Binder edits against a Bradyrhizobium RelE/ParE family toxin

The target is a type II toxin-antitoxin system RelE/ParE family toxin from an unclassified Bradyrhizobium.

Target sequence: MMVEYAASARRDLEGIAAYYRIASGAEVAKLASEHLRHVIDLIAKNPRIGRVVAGRPQVRAFVVPNYPYKLFYRERDNATEILRIYHTSRRPF

Starting minibinder sequence: SDEAIKQALIKQFEAYMQTVIDEGYPIKHMKILLNFTLKSFLKMLIRMGMSKKKAKKMIKKIKKEVNKFLKKNVPGYDPNKKGQ

Predicted starting complex, target first:
Amino acid sequence: MMVEYAASARRDLEGIAAYYRIASGAEVAKLASEHLRHVIDLIAKNPRIGRVVAGRPQVRAFVVPNYPYKLFYRERDNATEILRIYHTSRRPF
Amino acid sequence: SDEAIKQALIKQFEAYMQTVIDEGYPIKHMKILLNFTLKSFLKMLIRMGMSKKKAKKMIKKIKKEVNKFLKKNVPGYDPNKKGQ
């Protein structure tokens, strides 16, 4: 399954990496980024693993293990599109 | 210490699985998430300098504890049942 990133998701990933680099150093940032990559691979292999978002039937939310994030995505014909990655304490709307 | 690391990972993992329970994930998906999270912990422990042998032993203990948690909190969960 191909993986695509919305512009906002790319910015979310960049912001997460920057946060960990500043707060905890380059090695911790690398571990966090690698973990999110593995989560995205899991989602691409198991596209229905996330729960459908109330009121948005084509959008699923996935609670990221080990890190305080929720990942929002949808399935396209030939791709999994990553929409947003929010901190779990944050209300996205 | 190794014991402190193990207990911190169990606590973190059980909190995560409680969130998964609260969001209504089916048992099939809980098992996928359990296996994914254990593999992630193993990679992290080895990368942070723990020997592979020690890390695998710790992962086995963590798995046992989290399966106990799931059996207690998820009706019908059986770690040994295939096709669940």

All structures and binding effects here come from computation, not measurement.

Would p.Tyr16Val + p.Phe41Leu bind better or worse than the starting design?

Result: Far worse, by prediction. Binder Tyr16, in helix 1, hydrogen-bonds to the backbone of target Val63 and rests against Val63, Val64 and Pro65. Binder Phe41, in helix 2, touches target Asn66. With both rings replaced, no reliable pose emerges, so the start remains the working design.

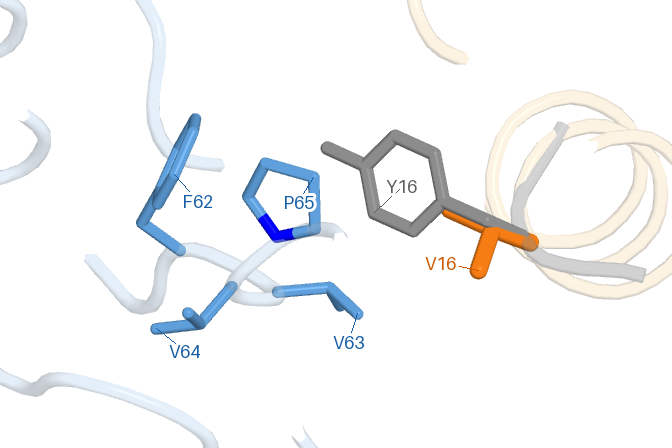
The p.Tyr16Val edit, overlaid on the earlier pose beside target Val63, Val64 and Pro65, with the old side chain gray, the new one orange and target residues blue. These views use one predicted model apiece and draw its polar contacts as dashes; the text follows the consensus of the predictions, so the two can differ.

Does p.Gln12Thr + p.Tyr16Ala damage the interface?

Result: Yes, binding likely suffers greatly. Binder Gln12, in helix 1, hydrogen-bonds to target Asn66, including its backbone. Both replacements are shorter and may fail to reach this target loop, but the pose is too uncertain to tell.

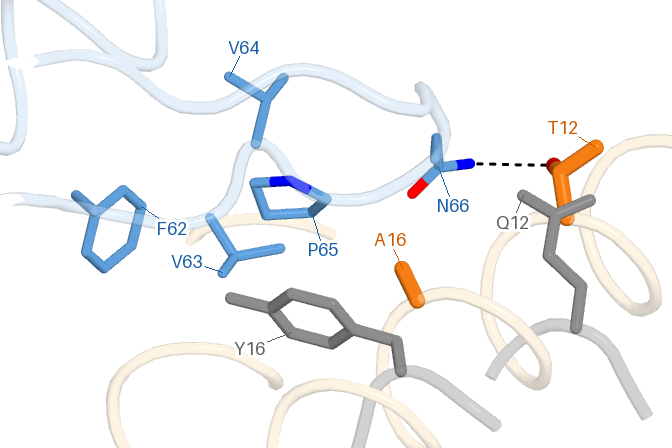
The p.Gln12Thr + p.Tyr16Ala edits with target Val63, Pro65 and Asn66.

What is the binding consequence of p.Ser40Thr?

Result: Reduced binding is predicted. Binder Ser40, in helix 2, hydrogen-bonds to target His35 and Asn66, whereas threonine only grazes them. Its extra methyl group may keep the hydroxyl from lining up.

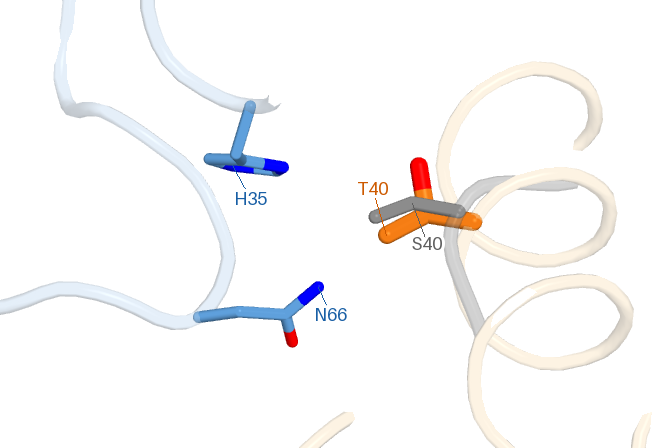
The p.Ser40Thr edit with target His35 and Asn66.

Does p.Tyr16Asn + p.Phe36Ile compromise binding?

Result: Yes, it is expected to. Binder Phe36, in helix 2, lies against target His35, His38, Val39, Leu42 and Pro65. Two broad rings give way to smaller side chains, and the binder cannot be placed with confidence. Neither edit can be blamed separately.

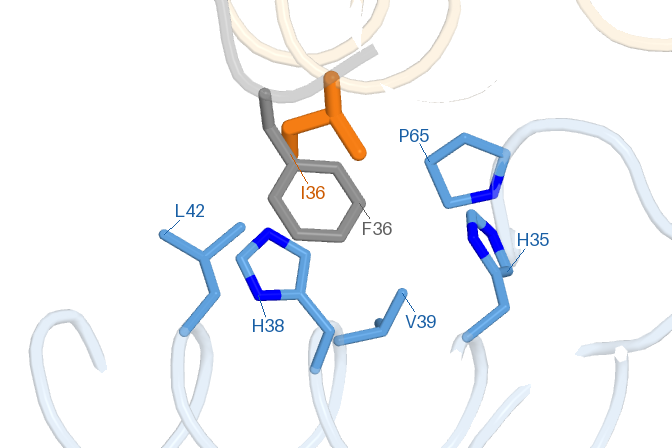
The p.Phe36Ile edit with target His35, His38, Val39, Leu42 and Pro65.

How does p.Tyr16Leu rate as a modification?

Result: Very harmful, most likely. This edit alone leaves the binder without a dependable pose. Leucine is hydrophobic but has no ring or hydroxyl, which suggests that a greasy side chain is not enough beside target Val63 and Pro65.

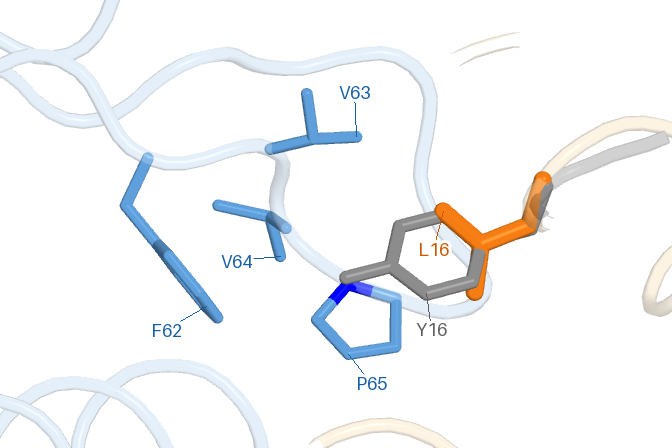
The p.Tyr16Leu edit with target Val63, Val64 and Pro65.

Would p.Gln12Lys bind better or worse than the working design?

Result: Far better, by prediction. Binder Lys12 lies against target Asn66 without the hydrogen bonds glutamine made. Its length or positive charge may suit the site, though the contacts do not explain so large a gain. The edit enters the working design.

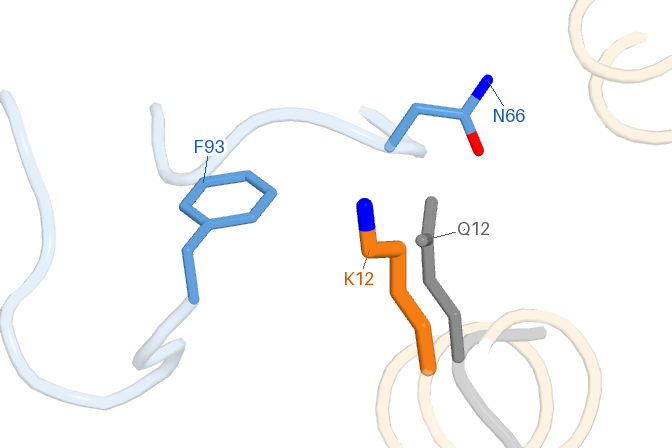
The p.Gln12Lys edit with target Asn66 and Phe93.

Does p.Phe41Tyr damage the interface?

Result: Yes, binding likely suffers. Binder Tyr41 keeps the contact with target Asn66 and adds a hydrogen bond to it, so the contacts offer no clear reason. Shedding water from the hydroxyl may cost more than the bond returns.

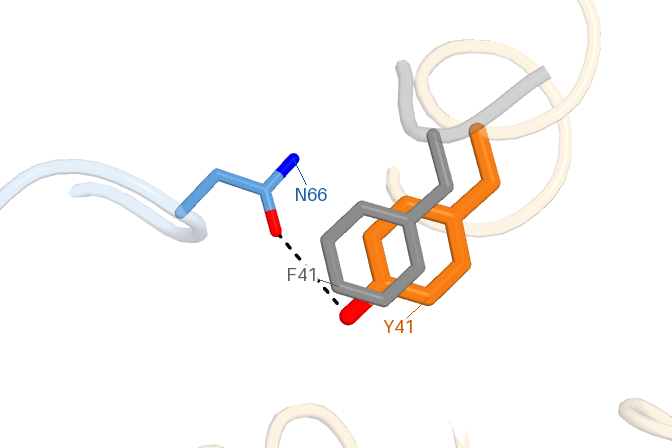
The p.Phe41Tyr edit with target Asn66.

What does p.Lys12Glu mean for binding?

Result: Greatly reduced binding is predicted. Glutamate hardly reaches target Asn66, and binder Thr37 loses contact with target Pro65. With lysine ahead of both glutamine and glutamate, the position appears to favor a long, positive side chain.

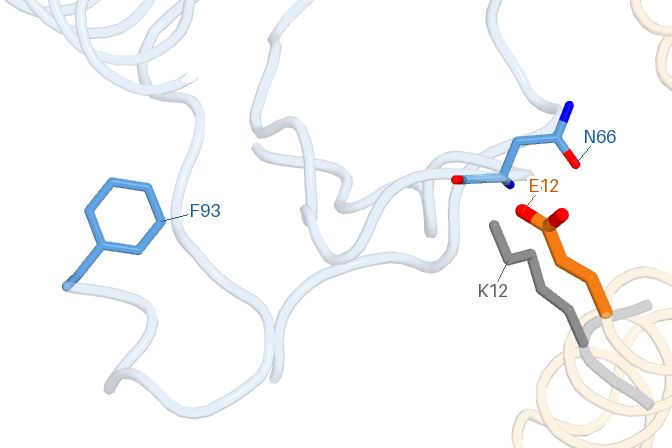
The p.Lys12Glu edit with target Asn66 and Phe93.

Does p.Glu23Gln + p.Tyr25Phe compromise binding?

Result: Yes, severely, in the prediction. In binder helix 1, neutral Gln23 keeps the backbone hydrogen bond to target Arg51 but loses glutamate's salt bridge with target Lys70. In the following loop, binder Tyr25 touches target Ile49 and Arg51, while Phe25 touches only Ile49. Binder Thr19, Gly24 and Ile32 also lose contacts. Either edit could be responsible.

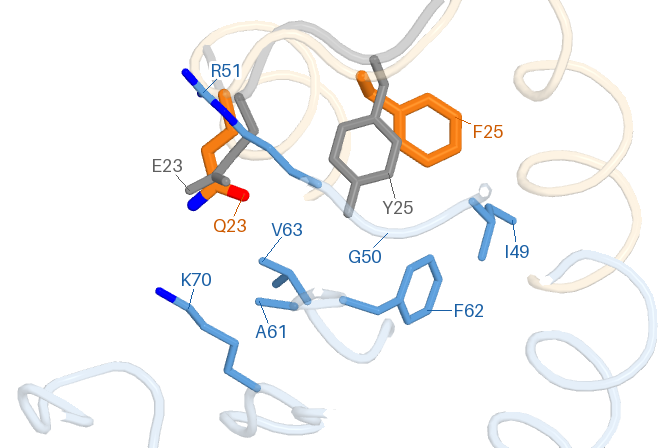
The p.Glu23Gln + p.Tyr25Phe edits with target Ile49, Arg51 and Lys70.

How does p.Tyr25His + p.Ser40Asp rate?

Result: Harmful, most likely. The smaller ring of binder His25 stays against target Arg51 but leaves Ile49. Binder Asp40 hydrogen-bonds to target His35 but no longer to Asn66. The salt bridge to target Lys70 also disappears, so the damage seems to spread beyond the edited sites.

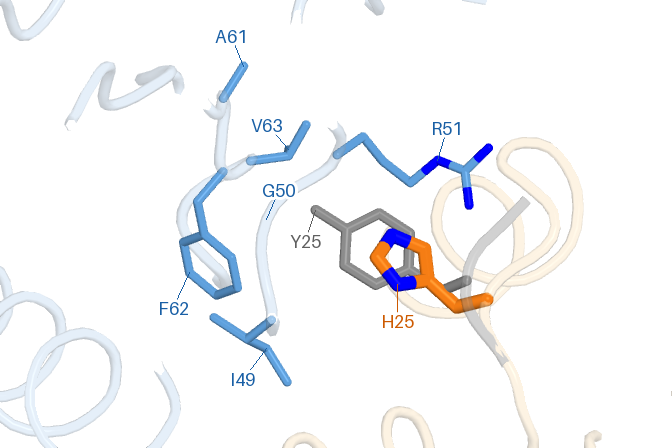
The p.Tyr25His edit with target Ile49 and Arg51.

Would p.Pro26Glu bind better or worse than the working design?

Result: Better, by prediction. Either residue at this binder loop position only brushes target Arg51. However, binder Tyr25 gains contact with target Phe62 and a hydrogen bond to the Val63 backbone, and binder Ile32 reaches target Leu42, although binder Ser40 loses its bond to target His35. Removing the rigid proline may let the loop settle. The edit is kept.

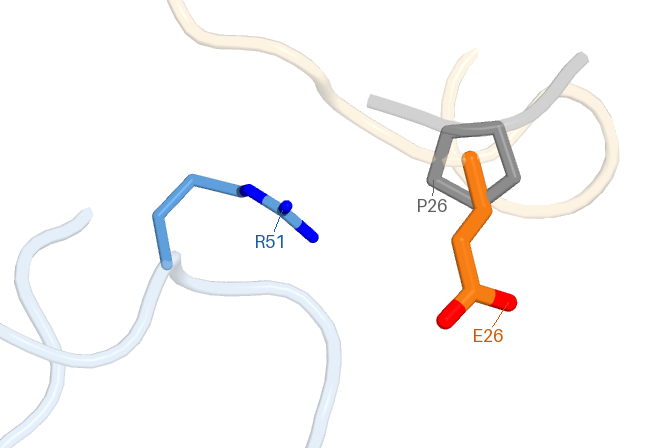
The p.Pro26Glu edit with target Arg51.

Does p.Tyr25Gly damage the interface?

Result: Yes, binding likely suffers. Binder Tyr25 now spans target Arg51, Phe62 and Val63, while glycine makes no lasting contact. Binder Glu23 also loses its bonds to target Arg51 and Lys70, suggesting that the ring steadies its neighbors.

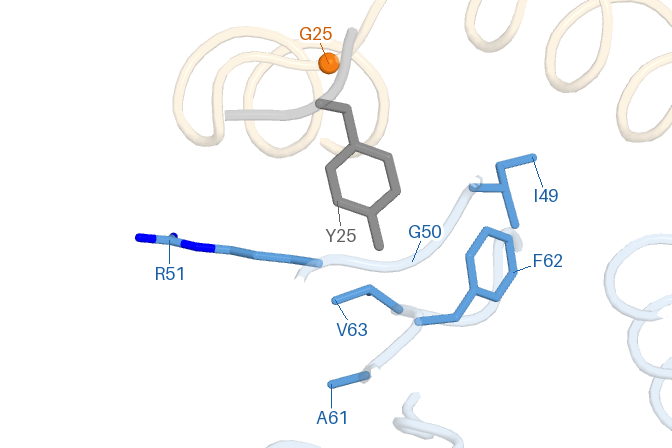
The p.Tyr25Gly edit with target Arg51, Phe62 and Val63.

What is the binding consequence of p.Tyr16Pro?

Result: Greatly reduced binding is predicted. Proline retains none of the tyrosine's contacts with target Val63, Val64 and Pro65, and binder Thr19 comes away from Val63 too. Lacking a backbone NH, proline may also distort helix 1.

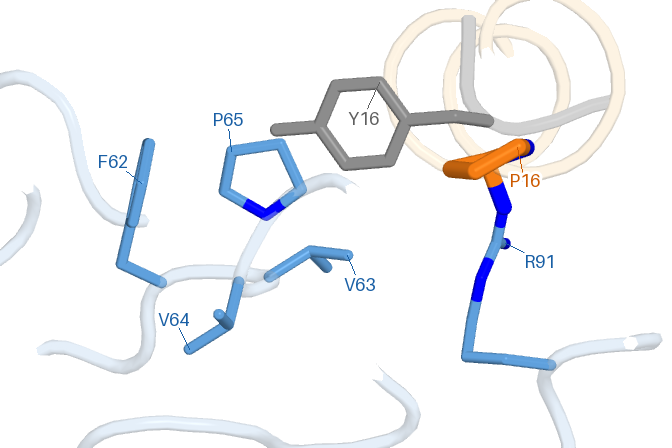
The p.Tyr16Pro edit with target Val63, Val64 and Pro65.

Does p.Leu33Ala + p.Leu34Phe compromise binding?

Result: No, it is a predicted improvement. In binder helix 2, Ala33 keeps leucine's contact with target Phe62 but gives up Ile49. Position 34 has no persistent target contact before or after. A closer fit or a steadier binder fold is possible, but the contacts explain little and neither edit can take sole credit. Both are carried forward.

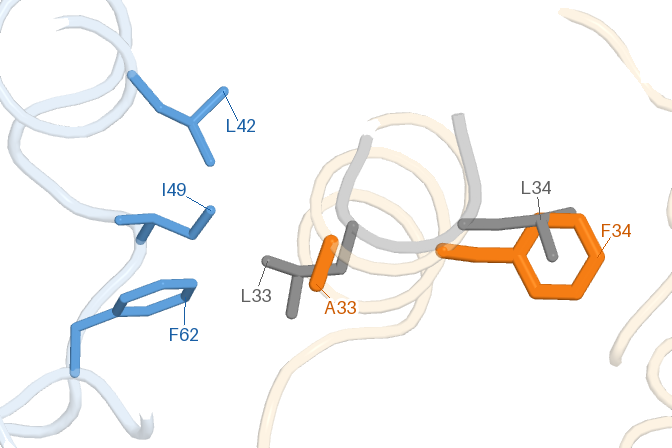
The p.Leu33Ala + p.Leu34Phe edits with target Leu42, Ile49 and Phe62.

How does p.Ile32Met rate?

Result: Neutral, most likely. In binder helix 2, methionine keeps isoleucine's contacts with target Asn46 and Ile49 but drops Leu42. The site seems to accept either hydrophobic shape. The working design retains Ile32.

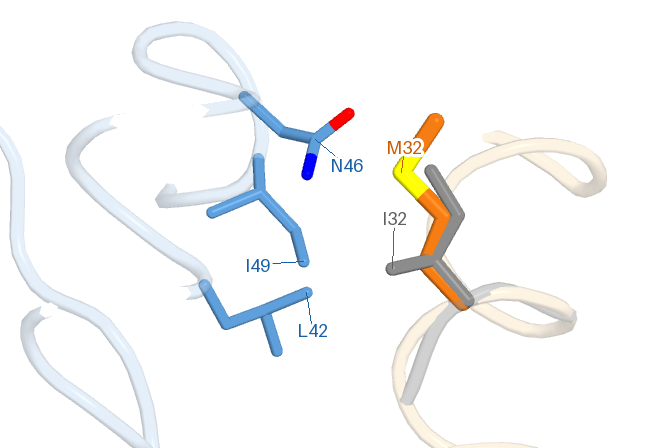
The p.Ile32Met edit with target Leu42, Asn46 and Ile49.

Would p.Tyr25Asn + p.Phe36Tyr bind better or worse than the working design?

Result: Far worse, by prediction. Binder Asn25 loses the hold on target Phe62 and Val63 and only skims Ile49, Gly50 and Arg51. Binder Tyr36 touches the same target residues as phenylalanine. The visible loss is at position 25, but a hydroxyl in the partly hydrophobic site around position 36 could also be costly.

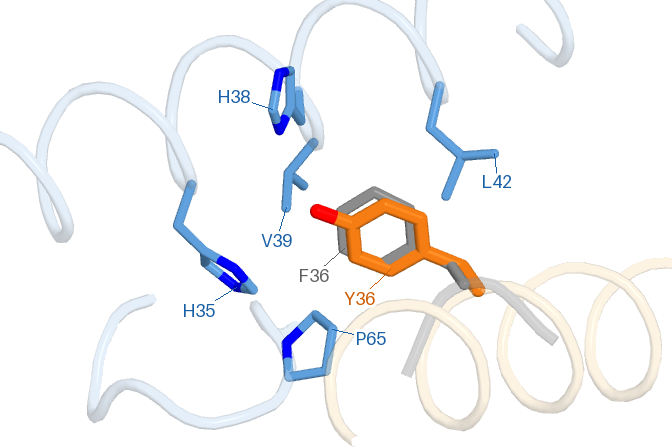
The p.Phe36Tyr edit with target His35, His38, Val39, Leu42 and Pro65.

Does p.Lys12Thr + p.Tyr16Val damage the interface?

Result: Yes, binding likely suffers greatly. In the working design, binder Lys12 both touches target Asn66 and hydrogen-bonds to its backbone, while binder Tyr16 holds target Val63 through Pro65. No trustworthy pose remains with these short, branched replacements, which probably lack reach and suit a helix poorly.

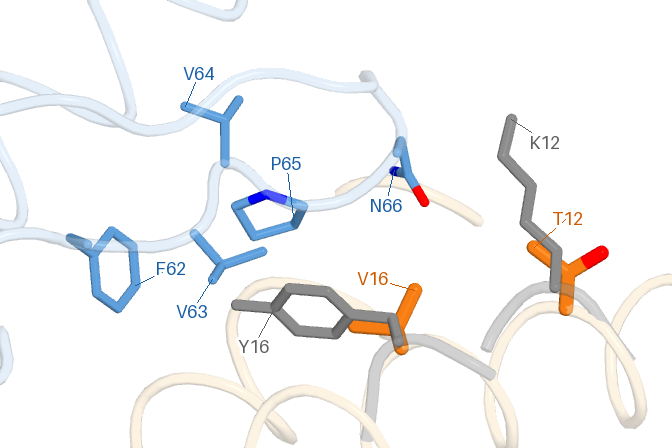
The p.Lys12Thr + p.Tyr16Val edits with target Val63, Pro65 and Asn66.

What does p.Glu23Asp + p.Ala33Asp mean for binding?

Result: Greatly reduced binding is predicted. Binder Glu23 engages target Arg51, Val63 and Lys70, and binder Ala33 sits against target Phe62. The variant's pose is uncertain. Asp23 may be too short for the salt bridge, and Asp33 would put a charge against a nonpolar ring.

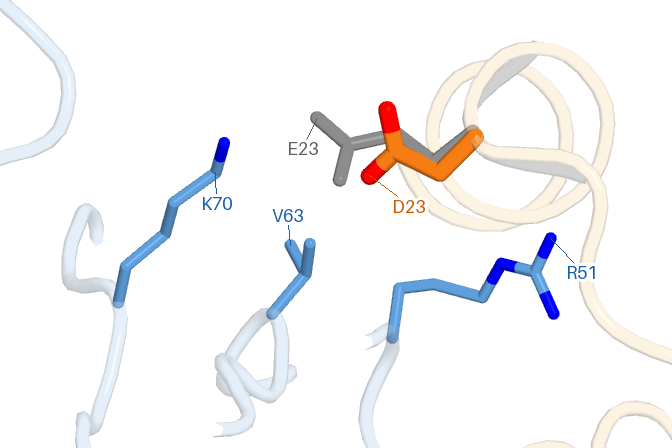
The p.Glu23Asp edit, overlaid on the earlier pose beside target Arg51, Val63 and Lys70.

Does p.Tyr16Phe compromise binding?

Result: Yes, it is expected to. Binder Phe16 still lies against target Val63 and Pro65 but loses Val64 and the hydrogen bond to the Val63 backbone. Binder Ala33 and Thr37 lose contacts too. The penalty is milder than with leucine or proline, suggesting that ring and hydroxyl both contribute.

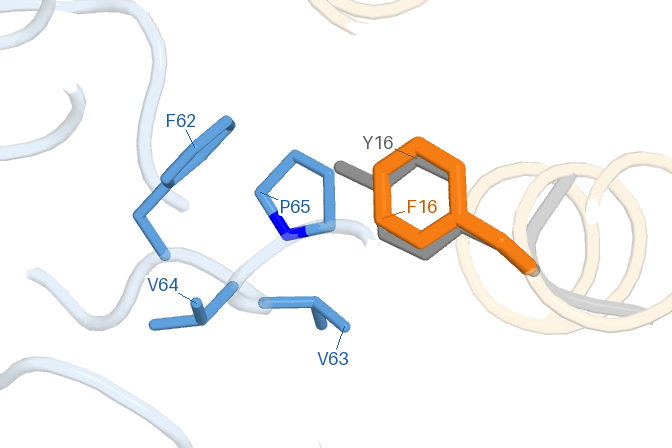
The p.Tyr16Phe edit with target Val63, Val64 and Pro65.

The best design overall carries p.Gln12Lys + p.Pro26Glu + p.Leu33Ala + p.Leu34Phe. It is predicted to bind far better than the start, with a confidently modelled interface.

Final sequence: SDEAIKQALIKKFEAYMQTVIDEGYEIKHMKIAFNFTLKSFLKMLIRMGMSKKKAKKMIKKIKKEVNKFLKKNVPGYDPNKKGQ

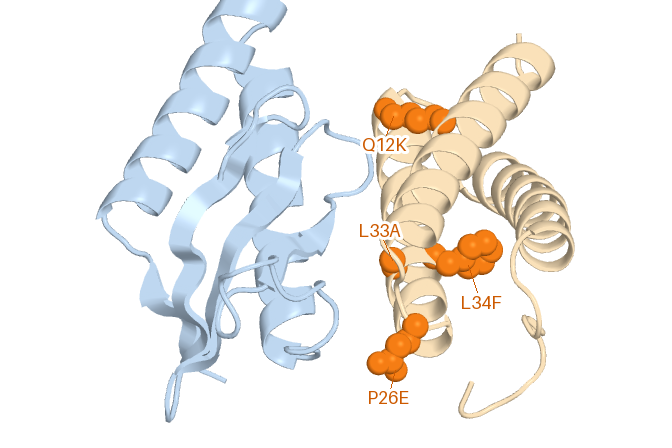
The final complex, with the target pale blue, the binder pale orange and side chains that differ from the start as orange spheres.

The predictions favor a binder that grips the target from Phe62 through Asn66. Tyrosines at binder positions 16 and 25 each supply a ring for packing and a hydrogen bond to the target's Val63 backbone. Around target Asn66, the preferred binder residues are a long, positive Lys12, a small, polar Ser40 and a nonpolar Phe41.

Binder Phe36 covers the target helix from His35 to Leu42, and binder Glu23 and Arg47 pair with target Lys70 and Glu34, though none of the three was edited alone. Binder position 32 accepts isoleucine or methionine, position 26 does better with glutamate than proline, and Ala33 is favored together with Phe34.

The predictions argue against replacing either tyrosine, putting an acid at binder position 12, branching position 40 or adding a hydroxyl at position 41. Variants that neutralize or shorten Glu23, alter Phe36 or put an acid at position 33 also fare poorly, although each carries a second edit.